An arginine on a helix, salt-bridged by the starting antibody Fv, is the most distinctive residue of this site on an archaeal winged helix DNA-binding domain-containing protein. Nothing was tested at the bench: structures and binding effects alike came from a model.

Target: MSTNQILDEIIKGTEKINSKVCSLNRSLLLALCYYFIDGIQFRELKTALNISDGNLSSNLRVLTKVDYLKEEETIMDKKKIKYFSITKSGKRELKKILNWMELINKLLEEDKNETEL

Starting design: VH: QVQLVQSGAEVKETGESLNISCKVSGNSKTFYQISWVRQMPGNGLEWMGRINPVSSGTNYRPSFQGHVTISADKSTSTAYLQWRSLKASDTAMYYCARFQINFSRREGEITAFNIWGQGTMVTVSS VL: EIVMTQSPLTLPVTPGAPASISCRSSQSVLSYDGLEDLDWYLQKPGQSPQLLIYLADNRDSGVPDRFSGSGSGTDFTLKISRVEAEDVGVYYCMQNLDDPDFGQGTRLEIK

In silico complex, binder last:
């Protein structure tokens, strides 16, 4: 694939990505909820990302509203605990974001090869 | 059983640098954060900041931002509190304390400072 | 930054009597997950702080059941049903919603 073809695919790829969820924190939330397939607690996400309660809740609301994450509850030691897990549509969106980043990485590799020529 | 063991007492002069440590001994299979807490003579507790030893991500109380540096060495399970230039007002007892992060869907998570170091007394004279 | 205000600052108590310590926060400490991020610590003379109560009303392991926590939003209370000599020390509330803030402390004394 030529450098111009890679660039064209990168630009076309932006039409398929949901721009409201393609951010560092939201992409990381999708990845963490994918890795922890049985779900991950709100408190675990907050500590892992090292972000505020309000920042995390705002990002999670966006992702649950578009059905990329699912919020569930369970009871542990007589307290309700909220868990988040990735949906099928969330998995598809994560893969679109990753494929788009791989195209950008290919562009960097093509630039390196041209410089070496 | 997890313990936090801090370095010994320090007597320093203003303008000197200092590095005090907090070593986590025992089981380290879980993720955790280490916080530093200051207690000036005759005063209450004051949270200074924290570090995630795996990511090296830090948060500071704004009044300490730029005055102290919190760091960690994962290979030795040790957190550090560092001053590049001590002030007389840095005279205090310094505690480290641990939050445990448990990515277990079947166990409850405790989100409090349940393990504390013994304290490091720092005395800074002009 | 959340201001945590304790009252009273000094609490003399007759042995065997109940004690109550108030903690008010300048804003809610309720997490999005529905839990109140409010802890209570005891620092006995010459010792490091120790956890008593976490998430407003949960006793830490080994804490006697004469200690209880309650409250929500901005108003929290620590109660000791019968004060014993070993309860002497300074009690701190702490919010931990994002970055922790301690109250100024309540010194419990036997009179």
């Amino acid at each position: 694939m030529s450098t111009n073809q890679i660039l064209d695919e990168i630009i076309k790829g932006t039409e398929k990505i949901n721009s409201k969820v393609c951010s560092l924190n939201r992409s990381l939330l999708l990845a963490l909820c994918y890795y922890f397939i049985d779900g991950i607690q709100f408190r675990e996400l907050k500590t892992a990302l090292n972000i505020s309660d309000g920042n995390l809740s705002s990002n999670l609301r966006v992702l649950t509203k578009v059905d990329y994450l699912k919020e569930e509850e369970t009871i542990m030691d007589k307290k309700k605990i909220k868990y988040f897990s990735i949906t099928k549509s969330g998995k598809r969106e994560l893969k679109k974001i990753l494929n788009w980043m791989e195209l950008i990485n290919k562009l960097l590799e093509e630039d390196k090869n041209e410089t070496e020529l | 059983q997890v313990q936090l063991v801090q370095s010994g007492a320090e007597v320093k002069e203003t303008g000197e640098s200092l590095n005090i440590s907090c070593k986590v001994s025992g089981n380290s299979k879980t993720f955790y954060q280490i916080s530093w807490v200051r207690q000036m003579p005759g005063n209450g507790l004051e949270w200074m900041g924290r570090i995630n030893p795996v990511s090296s991500g830090t948060n500071y109380r704004p009044s300490f931002q730029g005055h102290v540096t919190i760091s960690a060495d994962k290979s030795t399970s040790t957190a550090y509190l560092q001053w590049r230039s001590l002030k007389a007002s840095d005279t205090a007892m310094y505690y480290c304390a641990r939050f445990q992060i448990n990515f277990s869907r079947r166990e409850g998570e405790i989100t409090a400072f349940n393990i504390w170091g013994q304290g490091t007394m720092v005395t800074v004279s002009s | 930054e959340i201001v945590m205000t304790q009252s009273p600052l000094t609490l003399p108590v007759t042995p065997g009597a109940p004690a109550s310590i108030s903690c008010r926060s300048s804003q809610s400490v309720l997490s999005y997950d529905g839990l109140e991020d409010l802890d209570w610590y005891l620092q006995k003379p010459g010792q490091s702080p120790q956890l008593l109560i976490y998430l407003a009303d949960n006793r830490d392991s080994g804490v006697p059941d004469r200690f209880s926590g309650s409250g929500s939003g901005t108003d929290f209370t620590l109660k000791i049903s019968r004060v014993e000599a070993e309860d002497v020390g300074v009690y701190y509330c702490m919010q931990n919603l994002d970055d922790p803030d301690f109250g100024q402390g309540t010194r419990l004394e036997i009179k």

Binder residues carry HC or LC for the heavy or light chain, numbered sequentially along each; residues without a prefix are the target's. At the start, that arginine, R43, paired with LC D33 and LC D37. LC Y32 lay against F42, HC F103 against F36 and I40, and HC R50 and HC N59 hydrogen-bonded to N50. Each step mutated the incumbent, the best design so far, and was compared with it.

## Step 1: CDR-H2, H3 and L1

HC G57->S, HC I101->V and LC L35->F came together. The glycine had grazed N50, the isoleucine had rested on T47, and the leucine on K79. Predicted binding improved, and this became the incumbent. The serine hydrogen-bonded to N50 and the smaller valine reached R43, E44 and T47, while the phenylalanine only brushed the target. The added hydroxyl plausibly suited N50's amide, though no mutation was isolated.

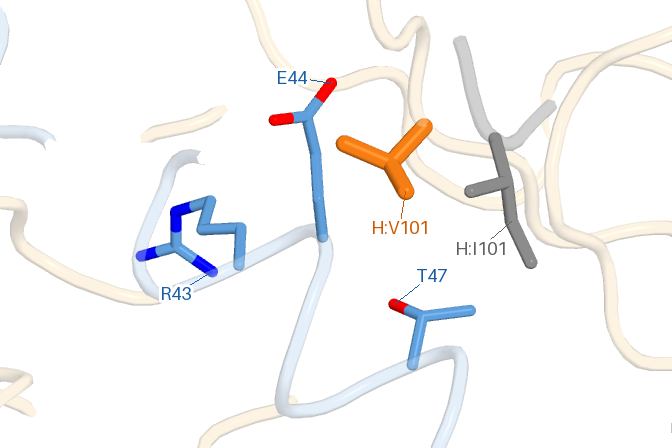
HC I101->V beside R43, E44 and T47, with the old side chain gray, the new one orange and target residues blue. In every panel, a dashed line is a polar contact in that particular model; the discussion ignores those that don't recur across predictions.

## Step 2: CDR-H1 and H2

HC F31->N replaced a ring lying on A48, while HC S57->N and HC N59->Y changed hydrogen-bond partners of N50. The variant was predicted to bind more weakly. Neither new asparagine held a steady contact, and the tyrosine merely leaned on N50. Lost hydrogen bonds, including HC F103's backbone bond to E44, may explain it.

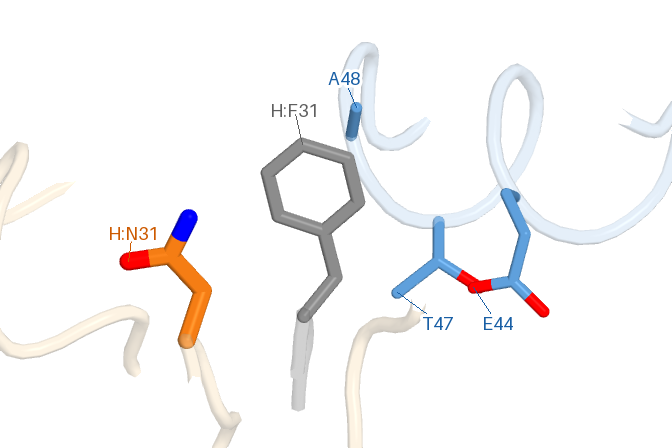
HC F31->N with E44, T47 and A48.

## Step 3: CDR-H1, H3 and L1

HC Y32->F altered a residue with no steady contact, HC E107->L one that skimmed M76, and LC D33->Q one that touched F42 and paired with R43. A large predicted loss followed. The pose shifted, with the leucine on I81 and Y83 and the glutamine hydrogen-bonded to S57. A neutral amide cannot keep the R43 salt bridge, which probably contributed.

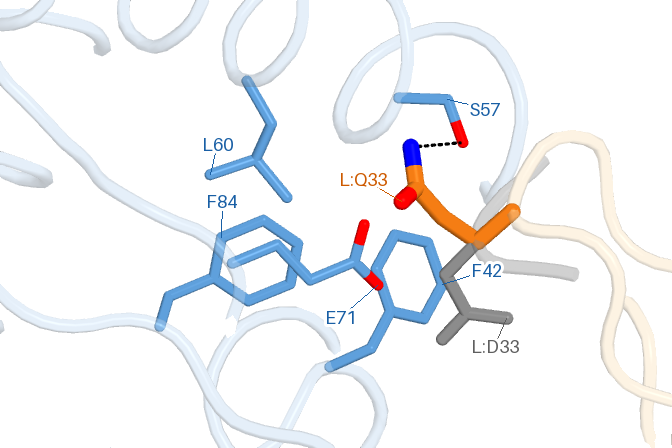
LC D33->Q near F42, S57 and E71, with the old binder laid onto the new pose.

## Step 4: LC position 35

LC F35->D put an acid in place of a ring that lightly touched R43, K80 and I81. The modelled interaction got much weaker. Despite the basic residues nearby, the aspartate found no steady partner. LC D39 gained a salt bridge to R43, but LC D33 came near the like-charged E71, suggesting that extra charge unsettled an already acidic loop.

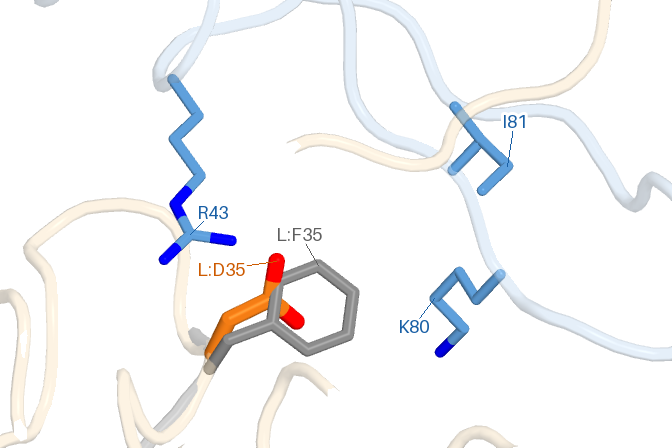
LC F35->D with R43, K80 and I81.

## Step 5: CDR-H1, L1 and L3

HC F31->M changed the contact with A48, LC Y32->F took the hydroxyl off the ring against F42 and S57, and LC N96->S shortened a residue at the fringe of K46. Predicted binding was reduced. All of those contacts survived, and the new ring also touched D53 and G54, so the contacts do not explain the result.

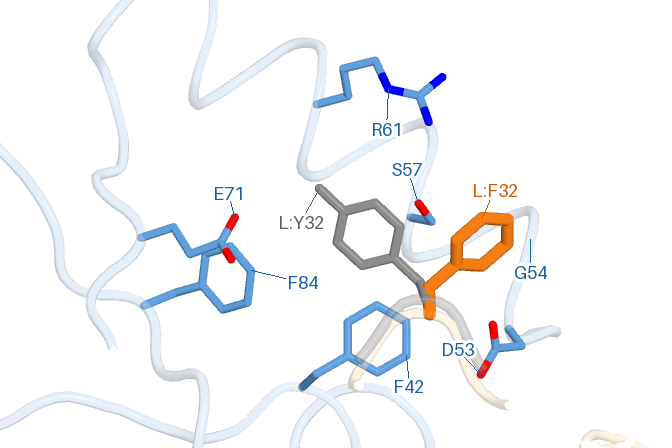
LC Y32->F among F42, D53, G54 and S57.

## Step 6: HC position 108

HC G108->I added a side chain where glycine had only skirted Q41, M76 and I81. This design was predicted to bind more tightly and became the incumbent. The isoleucine settled against K79 and I81, while HC E107's backbone bonded to Q41 and HC T111 to R43. A branched hydrocarbon suits I81 and the aliphatic stem of K79, and it may also have steadied CDR-H3.

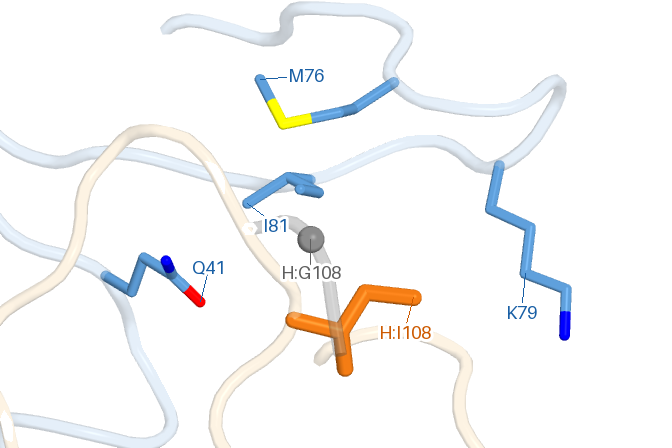
HC G108->I with Q41, M76, K79 and I81.

## Step 7: CDR-H3 and L1

HC R106->E reversed a charge lying on M76, LC D33->T replaced R43's salt-bridge partner, and LC F35->Y modified a ring now resting on K79. Predicted binding fell sharply. The glutamate hardly reached M76, and the tyrosine bonded to K80's backbone. The threonine kept F42 but not the salt bridge, and HC T111 also let go of R43, making poorer engagement of that arginine a likely cause.

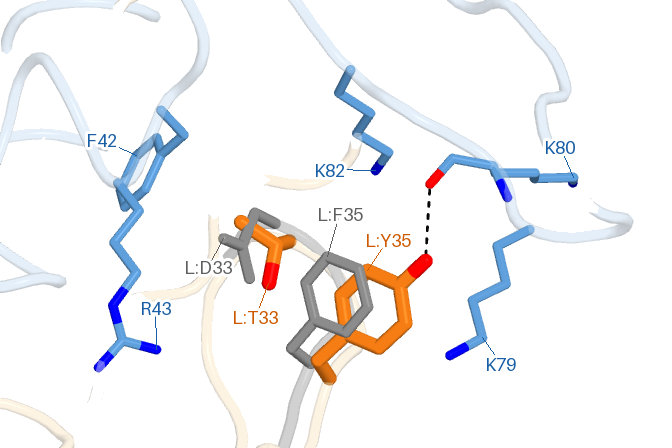
LC D33->T and LC F35->Y near F42, R43, K79 and K80.

## Step 8: CDR-H2, L1 and L2

HC R50->Y replaced a hydrogen-bond partner of N50. LC F35->P and LC D57->S replaced the ring and the acid that held K79. The result was a large predicted loss, and the model could not place the binder reliably. Disturbing both patches at once may have been too much, and proline could have distorted CDR-L1.

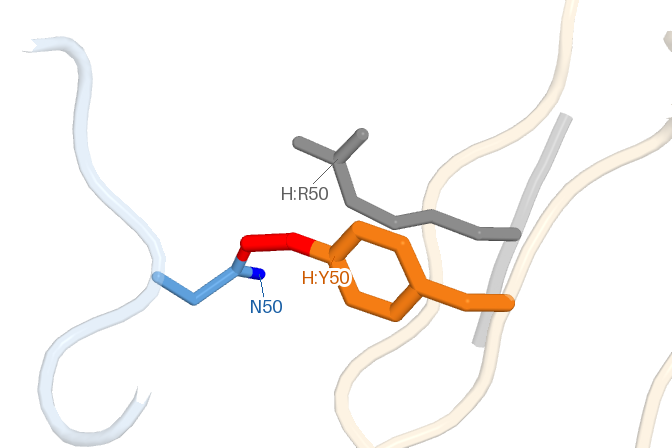
HC R50->Y beside N50.

## Step 9: HC position 107

HC E107->G removed the side chain of a residue whose backbone bonded to Q41. The variant was predicted to bind far more weakly, with no dependable pose. Glycine can make the same backbone bond, so the cause may have been added flexibility at this point in CDR-H3.

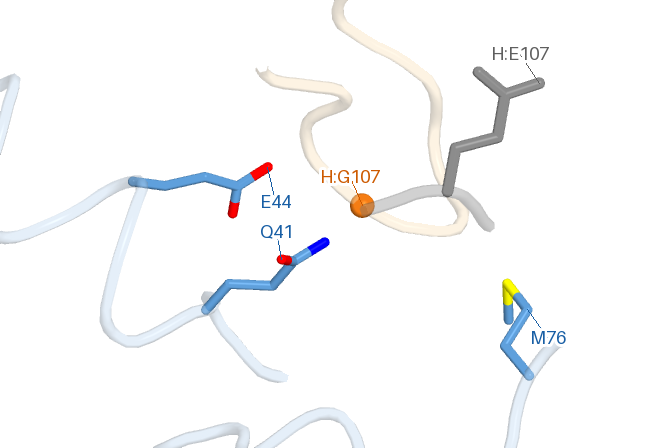
HC E107->G near Q41, E44 and M76, with the variant laid onto the earlier design's pose.

## Step 10: HC position 109

HC E109->G removed an acid pressed against the like-charged E44. Predicted binding was essentially unchanged, and the incumbent stayed. The glycine's backbone bonded to Q41; relief from repulsion perhaps offset the lost packing.

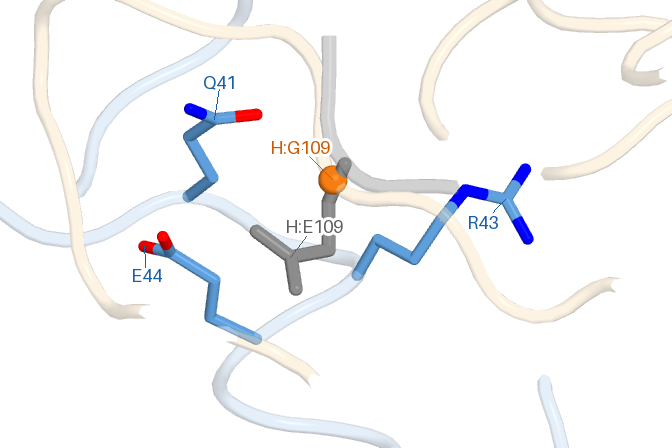
HC E109->G with Q41, R43 and E44.

## Step 11: HC position 102

HC N102->D charged a residue that had no steady target contact. The modelled interaction stayed about as strong, and the mutation was not kept. The aspartate just reached E44, while HC F103 lost its backbone bond there and HC R105 its packing on Y83. Those contacts alone do not account for the tolerance.

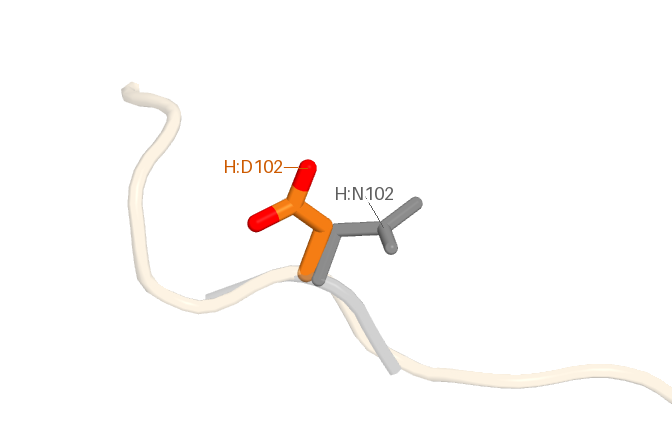
HC N102->D, with no target residue close enough to draw.

## Step 12: HC position 106

HC R106->S shortened the side chain lying on M76. There was no clear predicted gain or loss, so the incumbent stood. Serine made only glancing contact with M76, suggesting that this packing contributed little.

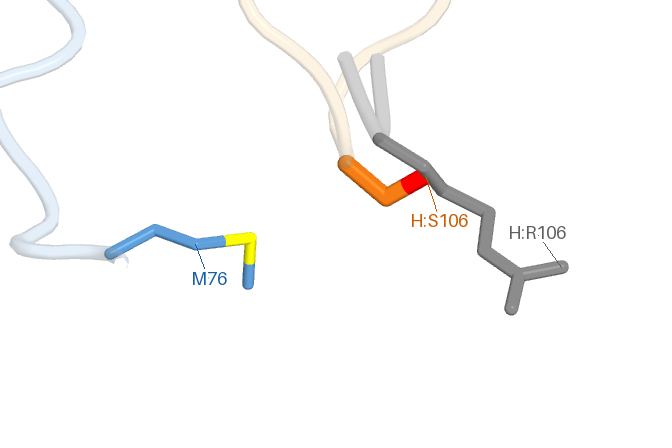
HC R106->S beside M76.

## Step 13: HC position 104

HC S104->T added a methyl to a residue whose backbone bonded to Q41 and E44. Predicted binding hardly moved, and serine was retained. Threonine kept the E44 bond but not the one to Q41. Either small side chain apparently allowed a workable loop shape.

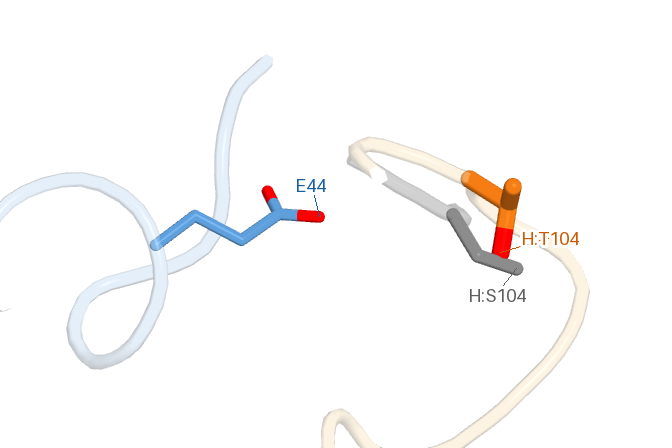
HC S104->T beside E44.

## Step 14: CDR-H3 and L1

HC E109->F replaced the acid against E44, HC T111->S trimmed a hydrogen-bond partner of R43, and LC D33->E lengthened the acid paired with R43. The modelled interaction weakened. The phenylalanine spread over R43, E44 and T47 and the salt bridge survived, but the serine nearly lost R43. HC V101 left E44 and T47, so the ring may have displaced existing packing.

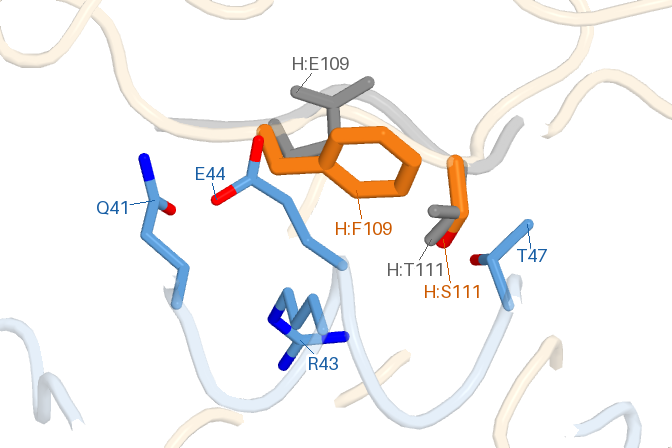
HC E109->F and HC T111->S with Q41, R43, E44 and T47.

## Step 15: LC position 33

LC D33->E was now made alone, adding a methylene to the acid that touched F42 and paired with R43. Predicted binding was greatly reduced, a larger drop than in step 14. Both contacts persisted, but LC S31 lost its hydrogen bond to D53. Charge was evidently not enough; aspartate's shorter reach may have kept CDR-L1 in register.

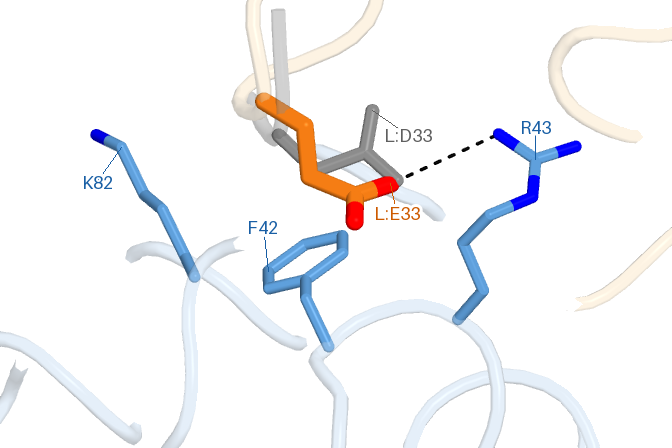
LC D33->E with F42, R43 and K82.

## Step 16: CDR-L1 and L2

LC S31->R replaced the hydrogen-bond partner of D53, LC Y32->R the ring on F42 and S57, and LC D57->N the acid paired with K79. The model predicted much weaker binding and gave no trustworthy pose. Adding positive charge and removing negative charge probably suited this largely basic surface poorly.

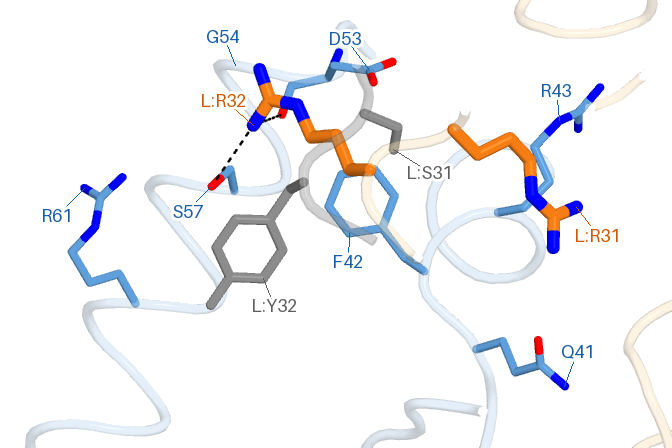
LC S31->R and LC Y32->R near F42, R43, D53, S57 and R61.

## Step 17: CDR-H3, L1 and L2

HC R105->N shortened a residue that lay against and hydrogen-bonded to G39 and Y83. LC Y32->R replaced the ring on F42 and S57, and LC L55->R charged a residue at the edge of R43. The predicted loss was large. The asparagine touched only D38, and LC R55 grazed Q41 and R43. LC R32 formed a salt bridge with E71, but R43 lost its bridge to LC D33 and its bond to HC T111, perhaps because of the new positive charges nearby.

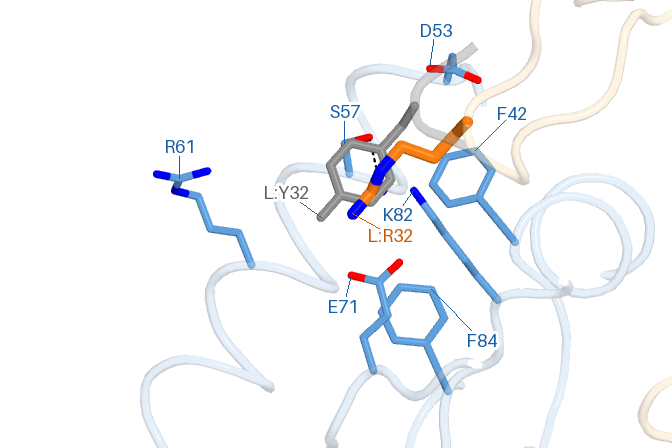
LC Y32->R among F42, D53, S57 and E71.

## What the predictions favor

The best design was that of step 6, carrying HC G57->S, HC I101->V, HC G108->I and LC L35->F. It was predicted to bind far more tightly than the start, with moderate confidence in the interface.

Final design: VH: QVQLVQSGAEVKETGESLNISCKVSGNSKTFYQISWVRQMPGNGLEWMGRINPVSSSTNYRPSFQGHVTISADKSTSTAYLQWRSLKASDTAMYYCARFQVNFSRREIEITAFNIWGQGTMVTVSS VL: EIVMTQSPLTLPVTPGAPASISCRSSQSVLSYDGFEDLDWYLQKPGQSPQLLIYLADNRDSGVPDRFSGSGSGTDFTLKISRVEAEDVGVYYCMQNLDDPDFGQGTRLEIK

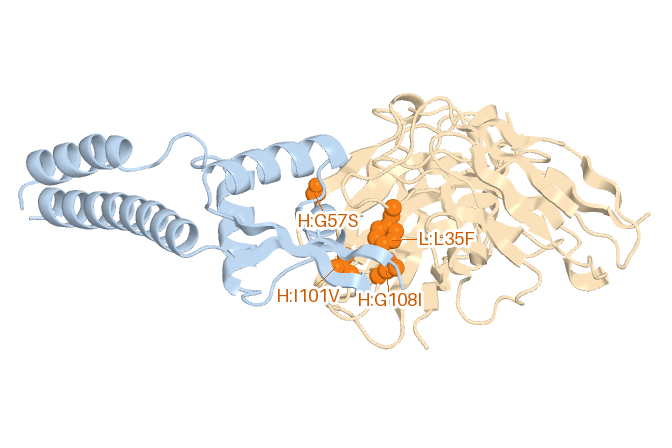
The whole final complex, with the target pale blue, the binder pale orange and side chains that differ from the start as orange spheres.

The predictions favored a short acid for R43, specifically aspartate at LC 33, supported by LC D37 and HC T111. They also favored hydrophobic bulk at HC 108 against K79 and I81, and phenylalanine over aspartate at LC 35. HC 107 did better with its glutamate than with glycine, whereas HC 102, 104, 106 and 109 each tolerated the single substitution tried.

Other preferences rested on combined mutations or on contacts alone: hydrogen-bonding side chains at HC 50, 57 and 59 for N50, serine at LC 31 for D53, an acid at LC 57 for K79, arginine at HC 105 for G39 and Y83, and aromatic rings at LC 32 for F42 and at HC 103 for F36 and I40. The modelled results argued against lengthening or neutralizing LC D33, loosening CDR-H3 at HC 107 and, less certainly, adding arginines to the light-chain loops around R43.